# Changing a nanobody against a YdhG-like protein

The target is a YdhG-like domain-containing protein from Bacteroidota, and its sequence here may represent just one domain.

Target sequence: MKPAEAYILSKPEPFKSVLLELQVLIAHTAPEAELLYKWNLPFYYLNGKMFCFLNFRKRFVDLSFVYGTDLNDPEGHLVAGEGRKRLRSLRYKGVEDIDAEVIIYFLEQLRKICRG

Starting nanobody (VHH): QVQLQESGGGLVQAGGSLRLTCALSERTDGIEYLGWFRQPPGKEREFVASLSWSGSETHYTDSVKGRFTISRDNAENTLYLQMNSLKTEDTAVYYCAALDLDVGRGGGPYVYWGQGTQVTVSS

Predicted complex (target, then binder):
């Protein structure tokens, strides 16, 4: 079992189900992306560029975007949190909080940034 | 560019404690995580612990949980690794690291590394 997958499967519900659904959405939207385990977290890479990662926080799951300040977010979905300069996140407490259209909207922007 | 300098390594008996220190020359925009890695003899460098810049988030590899504590002093721009209940398998060169996510500096995230400090745990 790959370390990033082991990370996801080790988390308690409801956060394990959130992580699994995010993994499916990212794989569907950016099938060329590679999932690696770095800094004790599952990081996604596209063309050698780290662009997002999954992060179990104690009371929620972060989907964090490396190019967060470069993303167009007219409806204000992204959060910076704890004094972050560049990272922006979508935060989920359960599967019911996941809005696939919002995630796809940001992932498509990230794909364009990473492709050039 | 940030420069990282470790200190506090040395020889210690099993069961003992050491505190590693890492001085950062400055914060650059884009550093989001600070961490410690180690390279045991004959092995590849491995993750030990990380701390988000704000201090709100920590991660530890399983073999050090409950024994090691990562922390930072904002006023002194210094990262620490408190290592308690040391075991012979903790013997390694320890490296301080900073994960810089500023993609405007040559296109990708990068890790700044210190020079390393030797920790030797004798039985």
């Amino acid at each position: 079992m790959k370390p990033a997958e082991a990370y996801i499967l080790s988390k308690p519900e409801p956060f394990k189900s959130v992580l699994l659904e995010l993994q499916v959405l990212i794989a569907h939207t950016a099938p060329e992306a590679e999932l690696l385990y770095k800094w004790n977290l599952p990081f996604y890479y596209l063309n050698g560029k780290m662009f997002c990662f999954l992060n179990f926080r104690k009371r929620f799951v972060d989907l964090s975007f490396v190019y967060g300040t470069d993303l167009n977010d007219p409806e204000g979905h992204l959060v910076a949190g704890e004094g972050r300069k560049r990272l922006r996140s979508l935060r989920y407490k359960g599967v019911e909080d996941i809005d696939a259209e919002v995630i796809i909207y940001f992932l498509e922007q990230l794909r364009k940034i990473c492709r050039g | 560019q940030v420069q990282l300098q470790e200190s506090g390594g040395g020889l210690v008996q099993a069961g003992g404690s050491l505190r590693l220190t890492c001085a950062l020359s400055e914060r650059t925009d884009g550093i989001e995580y600070l961490g410690w890695f180690r390279q045991p003899p004959g092995k590849e460098r491995e993750f030990v612990a990380s701390l988000s810049w704000s201090g709100s988030e920590t991660h530890y590899t399983d073999s050090v949980k409950g024994r090691f504590t990562i922390s930072r002093d904002n006023a002194e721009n210094t990262l620490y690794l408190q290592m308690n209940s040391l075991k012979t398998e903790d013997t390694a060169v320890y490296y301080c690291a900073a994960l810089d996510l500023d993609v405007g500096r040559g296109g990708g995230p990068y890790v700044y590394w210190g020079q390393g400090t030797q920790v030797t745990v004798s039985s």

The site spans the target's W39, N40 and L41, nonpolar residues such as M50, V66 and L87, and the basic stretch R84, K85 and R86. Numbering runs sequentially along each chain and follows no antibody scheme.

However plausible they look, all structures and binding effects here are predictions, not measurements. Each mutant is built on, and compared with, the best design so far, called the incumbent.

## 1. A97I+V111T

The binder's A97 and V111, both in CDR3, rest against the target's W39. Binding-wise, the A97I+V111T mutant is predicted to be impaired. I97 keeps its contact, but T111 only grazes the ring. A polar threonine may suit tryptophan less well than valine, though crowding by isoleucine is also possible.

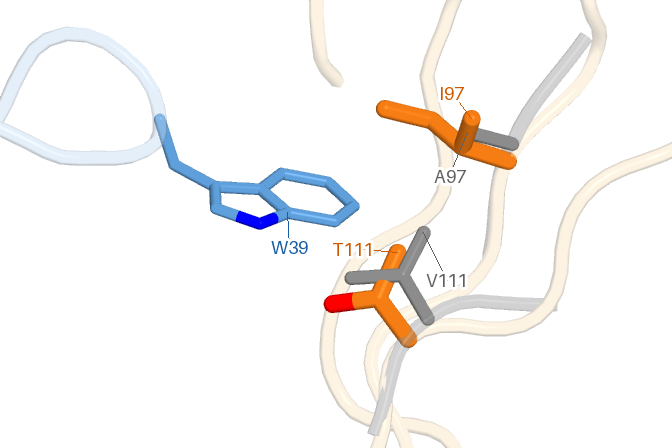
A97I+V111T beside target W39, with old side chains gray, new ones orange and target residues blue. Each close-up shows one of several predicted models, with close polar atoms joined by dashes; the text follows the consensus of the predictions, so the two can differ.

## 2. D100R+R105Q

Neither D100 nor R105, in the binder's CDR3, has a steady target contact. What D100R+R105Q produces is tighter predicted binding, and this mutant becomes the incumbent.

The new residues make no steady contact either. Elsewhere, binder E57 gains a salt bridge with target R84, binder V103 meets target R86, and binder R27 no longer lies against the like-charged target K85. The benefit may be indirect, and neither change can be credited alone.

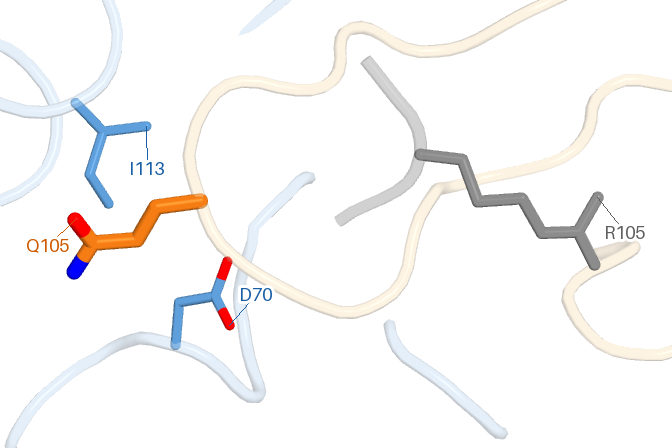
R105Q with target D70 and I113, the old binder superimposed on the new pose.

## 3. E57T+P109L

In CDR2, binder E57 hydrogen-bonds to target N55 and forms salt bridges with target R57 and R84. In CDR3, binder P109 sits against target M50 and V66. E57T+P109L, when placed in the incumbent, shifts predicted binding sharply for the worse. No reliable binding arrangement emerges. Threonine cannot supply glutamate's charge, but the proline change could equally be responsible.

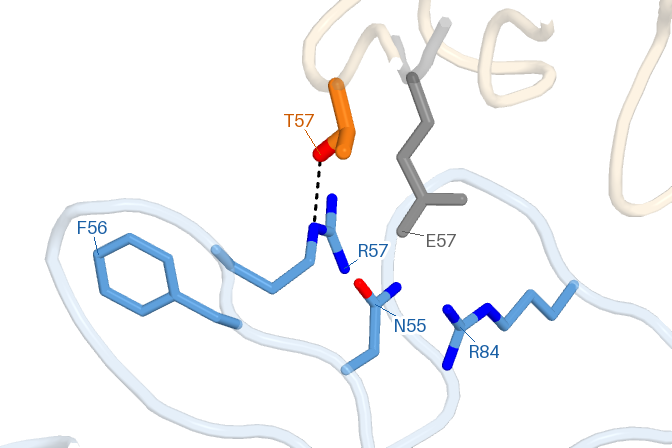
E57T among target N55, F56, R57 and R84.

## 4. P109L

Here only binder P109, the neighbor of target M50 and V66, changes. The P109L mutant is predicted to bind far less strongly. Again the complex is uncertain, so this change suffices without E57T. Leucine is nonpolar too, which suggests that proline's compact shape, or its restraint of the backbone, is what matters.

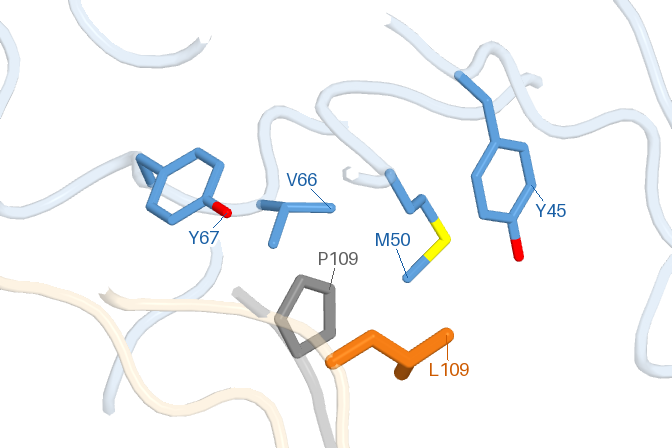
P109L with target Y45, M50, V66 and Y67.

## 5. V103A+G107F

In the binder's CDR3, V103 leans on target R86, and the backbone of G107 hydrogen-bonds to target Y67. For V103A+G107F, the model expects binding to fall steeply. A103 merely brushes target Y67 and D70, while F107 brushes Y67 without the hydrogen bond. Alanine offers less surface, and phenylalanine may disallow a bend that glycine permits.

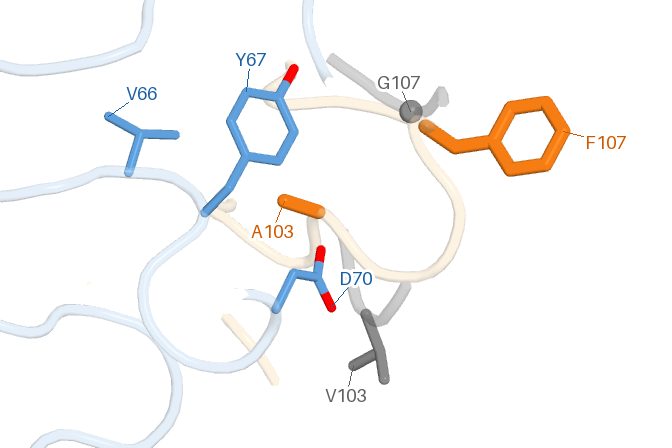
V103A+G107F near target V66, Y67 and D70, the old binder superimposed on the new pose.

## 6. E32Y+W53D

Binder E32, in CDR1, hydrogen-bonds to the target backbone at K85 and R86 and touches L87. Binder W53, in CDR2, lies against target K85. Binding-wise, E32Y+W53D is predicted to be severely impaired.

Y32 contacts target F53, R84 and L87 and hydrogen-bonds to R84, but D53 finds no steady partner. The backbone bonds from position 32 disappear, as does one between binder L101 and target R86. The new contacts apparently cannot repay these losses.

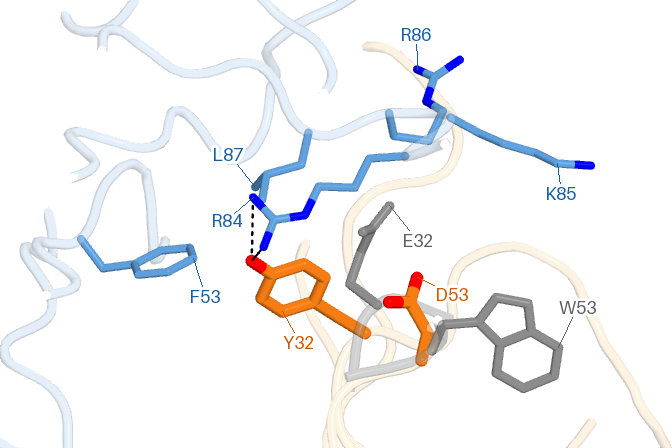
E32Y+W53D with target F53, R84, K85, R86 and L87.

## 7. G30K+D102L

Binder G30, in CDR1, lightly touches target K85 and R86, and binder D102, in CDR3, grazes R86. What G30K+D102L produces is much weaker predicted binding, with no dependable placement on the target. Adding a positive charge and removing a negative one plausibly both work against this basic stretch.

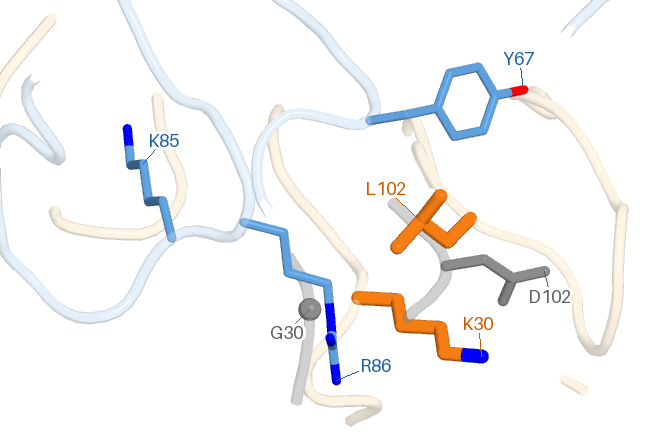
G30K+D102L near target Y67, K85 and R86.

## 8. L99Y+G108A

In the binder's CDR3, L99 presses against target W39, and G108 skims target Y67. L99Y+G108A, when placed in the incumbent, is computed to shift binding very unfavorably. The docking is too uncertain to read contacts from. Tyrosine may be too bulky beside W39, but alanine's part cannot be separated.

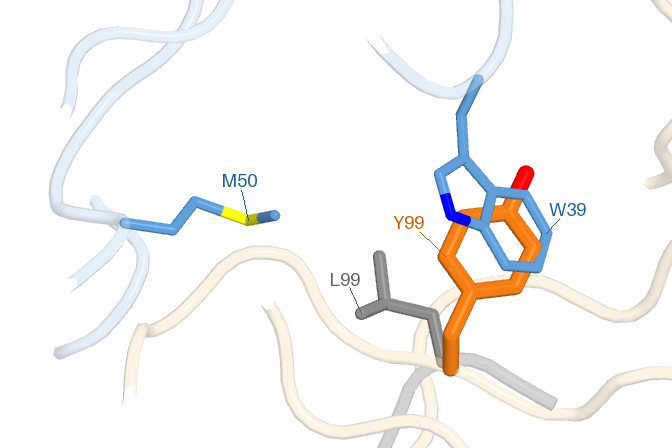
L99Y with target W39 and M50, the mutant superimposed on the earlier design's pose.

## 9. L99P+L101F

Binder L99 contacts target W39. Binder L101, also in CDR3, nestles against target V66, R86 and L87, with a backbone hydrogen bond to R86. The L99P+L101F mutant is expected to bind far less strongly, and no convincing complex forms. Proline could distort the loop, and a rigid phenyl ring may not fit where leucine does.

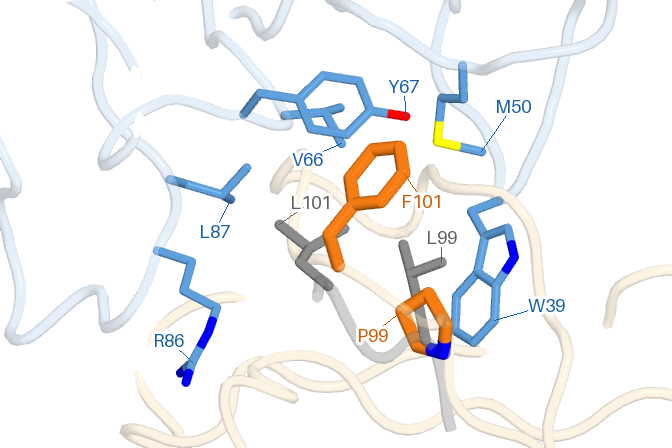
L99P+L101F with target W39, M50, V66, Y67, R86 and L87, the mutant superimposed on the earlier design's pose.

## 10. G106S+P109I

Binder G106, in CDR3, just reaches target K49 and I113, while binder P109 contacts target M50 and V66. For G106S+P109I, the model expects binding to drop heavily. The nanobody has no well-defined position. This echoes P109L, although serine may also restrict the loop.

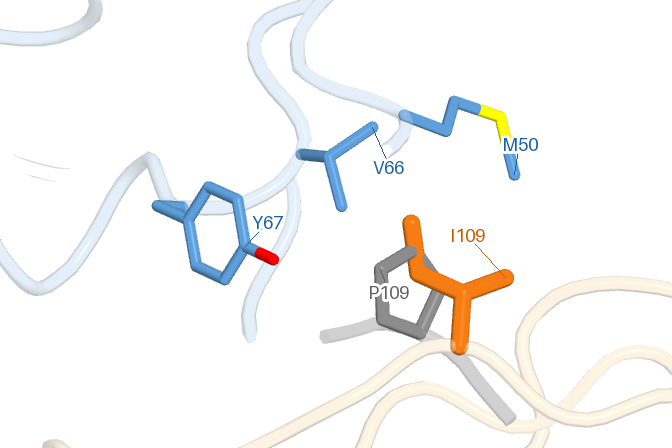
P109I beside target M50, V66 and Y67.

## 11. D29E+D102Q

Binder D29, in CDR1, forms a salt bridge with target R86, which binder D102 touches lightly. Binding-wise, D29E+D102Q is predicted to be greatly impaired. Both new residues only graze R86, and binder L101 loses its backbone bond to it. Glutamate keeps the charge but not the salt bridge, so geometry likely matters here, while glutamine removes an acid near the basic stretch.

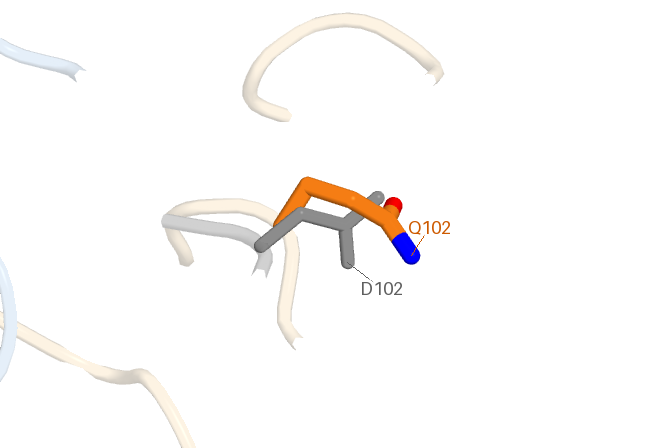
D102Q, with no target residue close enough to be drawn.

## 12. H59M+P109W

Binder H59, in CDR2, rests on target L41, and binder P109 on target M50 and V66. What H59M+P109W produces is far weaker predicted binding, without a trustworthy pose. Losing the proline could account for this, so little can be concluded about methionine.

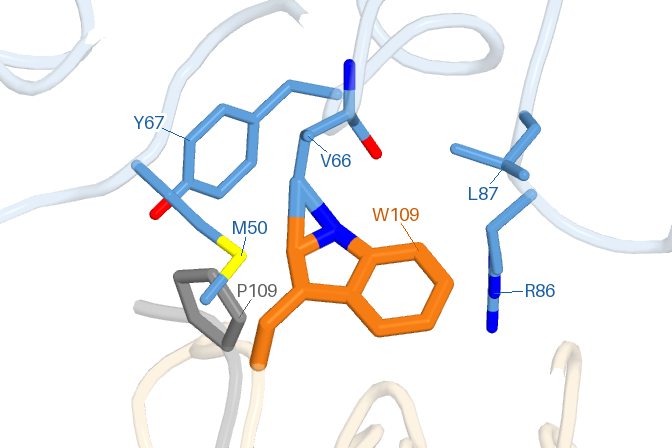
P109W with target M50, V66, Y67, R86 and L87.

## 13. L34I+P109I

Binder L34, in CDR1, makes glancing contact with target W39, and binder P109 meets target M50 and V66. L34I+P109I, when placed in the incumbent, moves predicted binding strongly in the unfavorable direction. The complex is again unresolved. As every proline replacement has fared this way, P109I is the likelier cause.

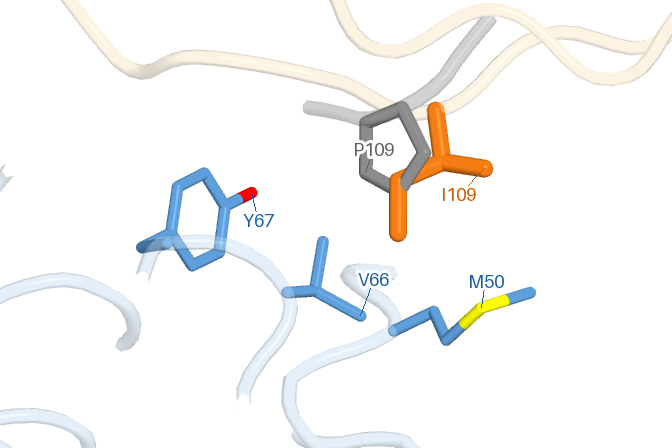
P109I near target M50, V66 and Y67.

## 14. Q105R+G108D

Binder Q105 has no steady partner, and binder G108 skims target Y67. The Q105R+G108D mutant is predicted to bind more strongly. It becomes the incumbent, retaining D100R and restoring the original R105.

D108 hydrogen-bonds to target Y67, while R105 has no steady contact. Binder Y33, L101 and D102 gain contacts with target L41, F53 and R84 respectively, though CDR2 loses links to target E82 and R84. The new hydrogen bond is a plausible contributor, but its effect is not isolated.

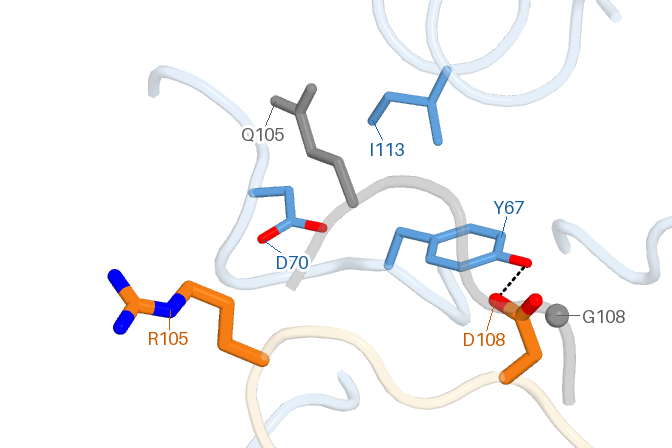
Q105R+G108D with target Y67, D70 and I113.

## 15. E32D

Binder E32 now forms a salt bridge with target R84 and touches L87. For E32D, the model expects binding to fall. D32 keeps the L87 contact but loses the salt bridge, and binder Y33 and D102 lose their recently gained contacts. Aspartate is one carbon shorter, so this position seems to need reach as well as charge.

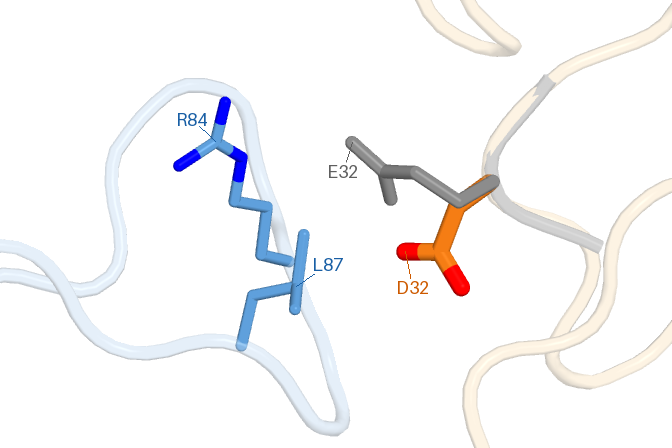
E32D beside target R84 and L87.

## 16. D102E+R105D

In this incumbent, binder D102 lies against target R84, K85 and L87 and hydrogen-bonds to the backbone of K85, R86 and L87. Binder R105 lacks a steady contact. Binding-wise, D102E+R105D is predicted to be impaired.

E102 only brushes target R86, and D105 finds no steady partner. Binder D108 gains a salt bridge with target K49, evidently not enough to compensate. Glutamate is probably too long for aspartate's backbone bonds, though the charge reversal at 105 may contribute.

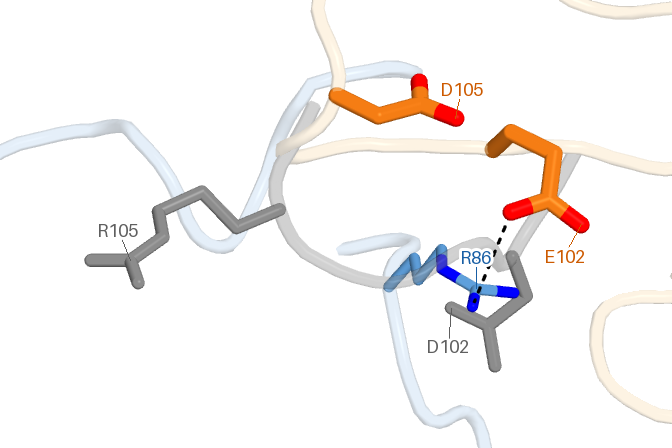
D102E+R105D with target R86, the old binder superimposed on the new pose.

## 17. L34M

Binder L34 sits at the fringe of target W39. What L34M produces is tighter predicted binding, making it the incumbent.

M34 is just as marginal a contact, so it offers no direct explanation. Elsewhere, binder D29 gains a salt bridge with target R86, binder E32 settles against target R84, and the backbone of binder D102 hydrogen-bonds to R86. Flexible methionine may let the loops seat better.

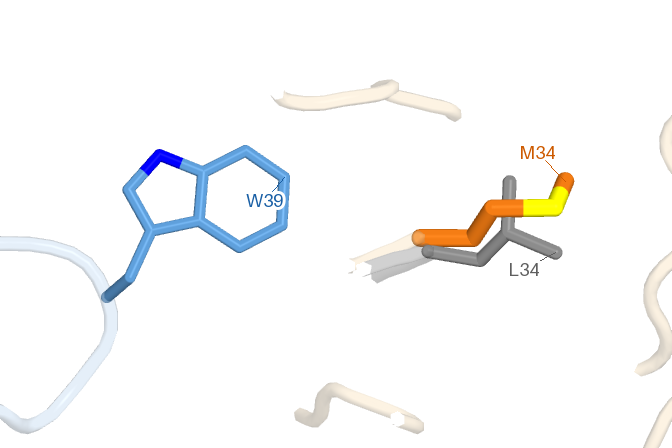
L34M beside target W39.

## What the target wants

The best design carries L34M+D100R+G108D, and its predicted binding is far better than the start's, with a confidently modelled interface.

Final sequence: QVQLQESGGGLVQAGGSLRLTCALSERTDGIEYMGWFRQPPGKEREFVASLSWSGSETHYTDSVKGRFTISRDNAENTLYLQMNSLKTEDTAVYYCAALRLDVGRGGDPYVYWGQGTQVTVSS

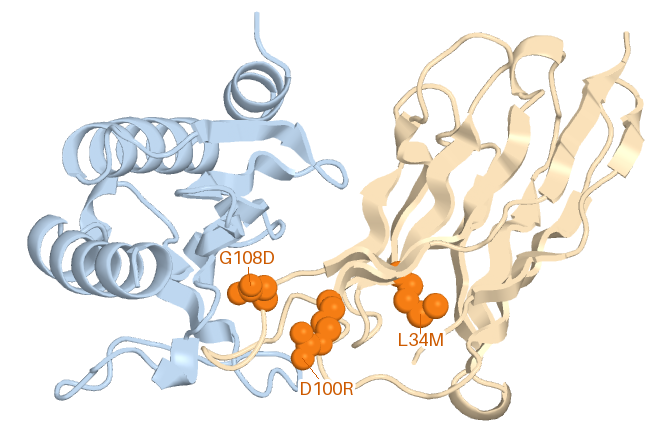
The final complex, with the target pale blue, the binder pale orange and side chains that differ from the start as orange spheres.

The predictions favor a closely fitted nonpolar center. Binder Y33, F37, F47, S50, A97 and L99 surround target W39. Binder L101 contacts target F43, M50, F53, V66 and L87, and binder P109 covers M50 and V66. Proline at 109 has the clearest support, since leucine alone is very damaging.

Around that center, they favor acids of particular lengths. Binder D29 pairs with target K85 and R86, E32 with target R84, and E57 with target R57. Binder D102 grips the target backbone from K85 to L87, while D108 engages target K49 and Y67. Binder V103 also holds target Y67, and R105 now reaches target D70 and I113. M34 appears to help indirectly, and R100 may do likewise.

The predictions argue against replacing P109 or shortening E32. Less certainly, because the changes came in pairs, they disfavor aromatic rings at binder positions 99, 101 and 107, lengthening D29 or D102, and making the binder more positive opposite the target's basic stretch.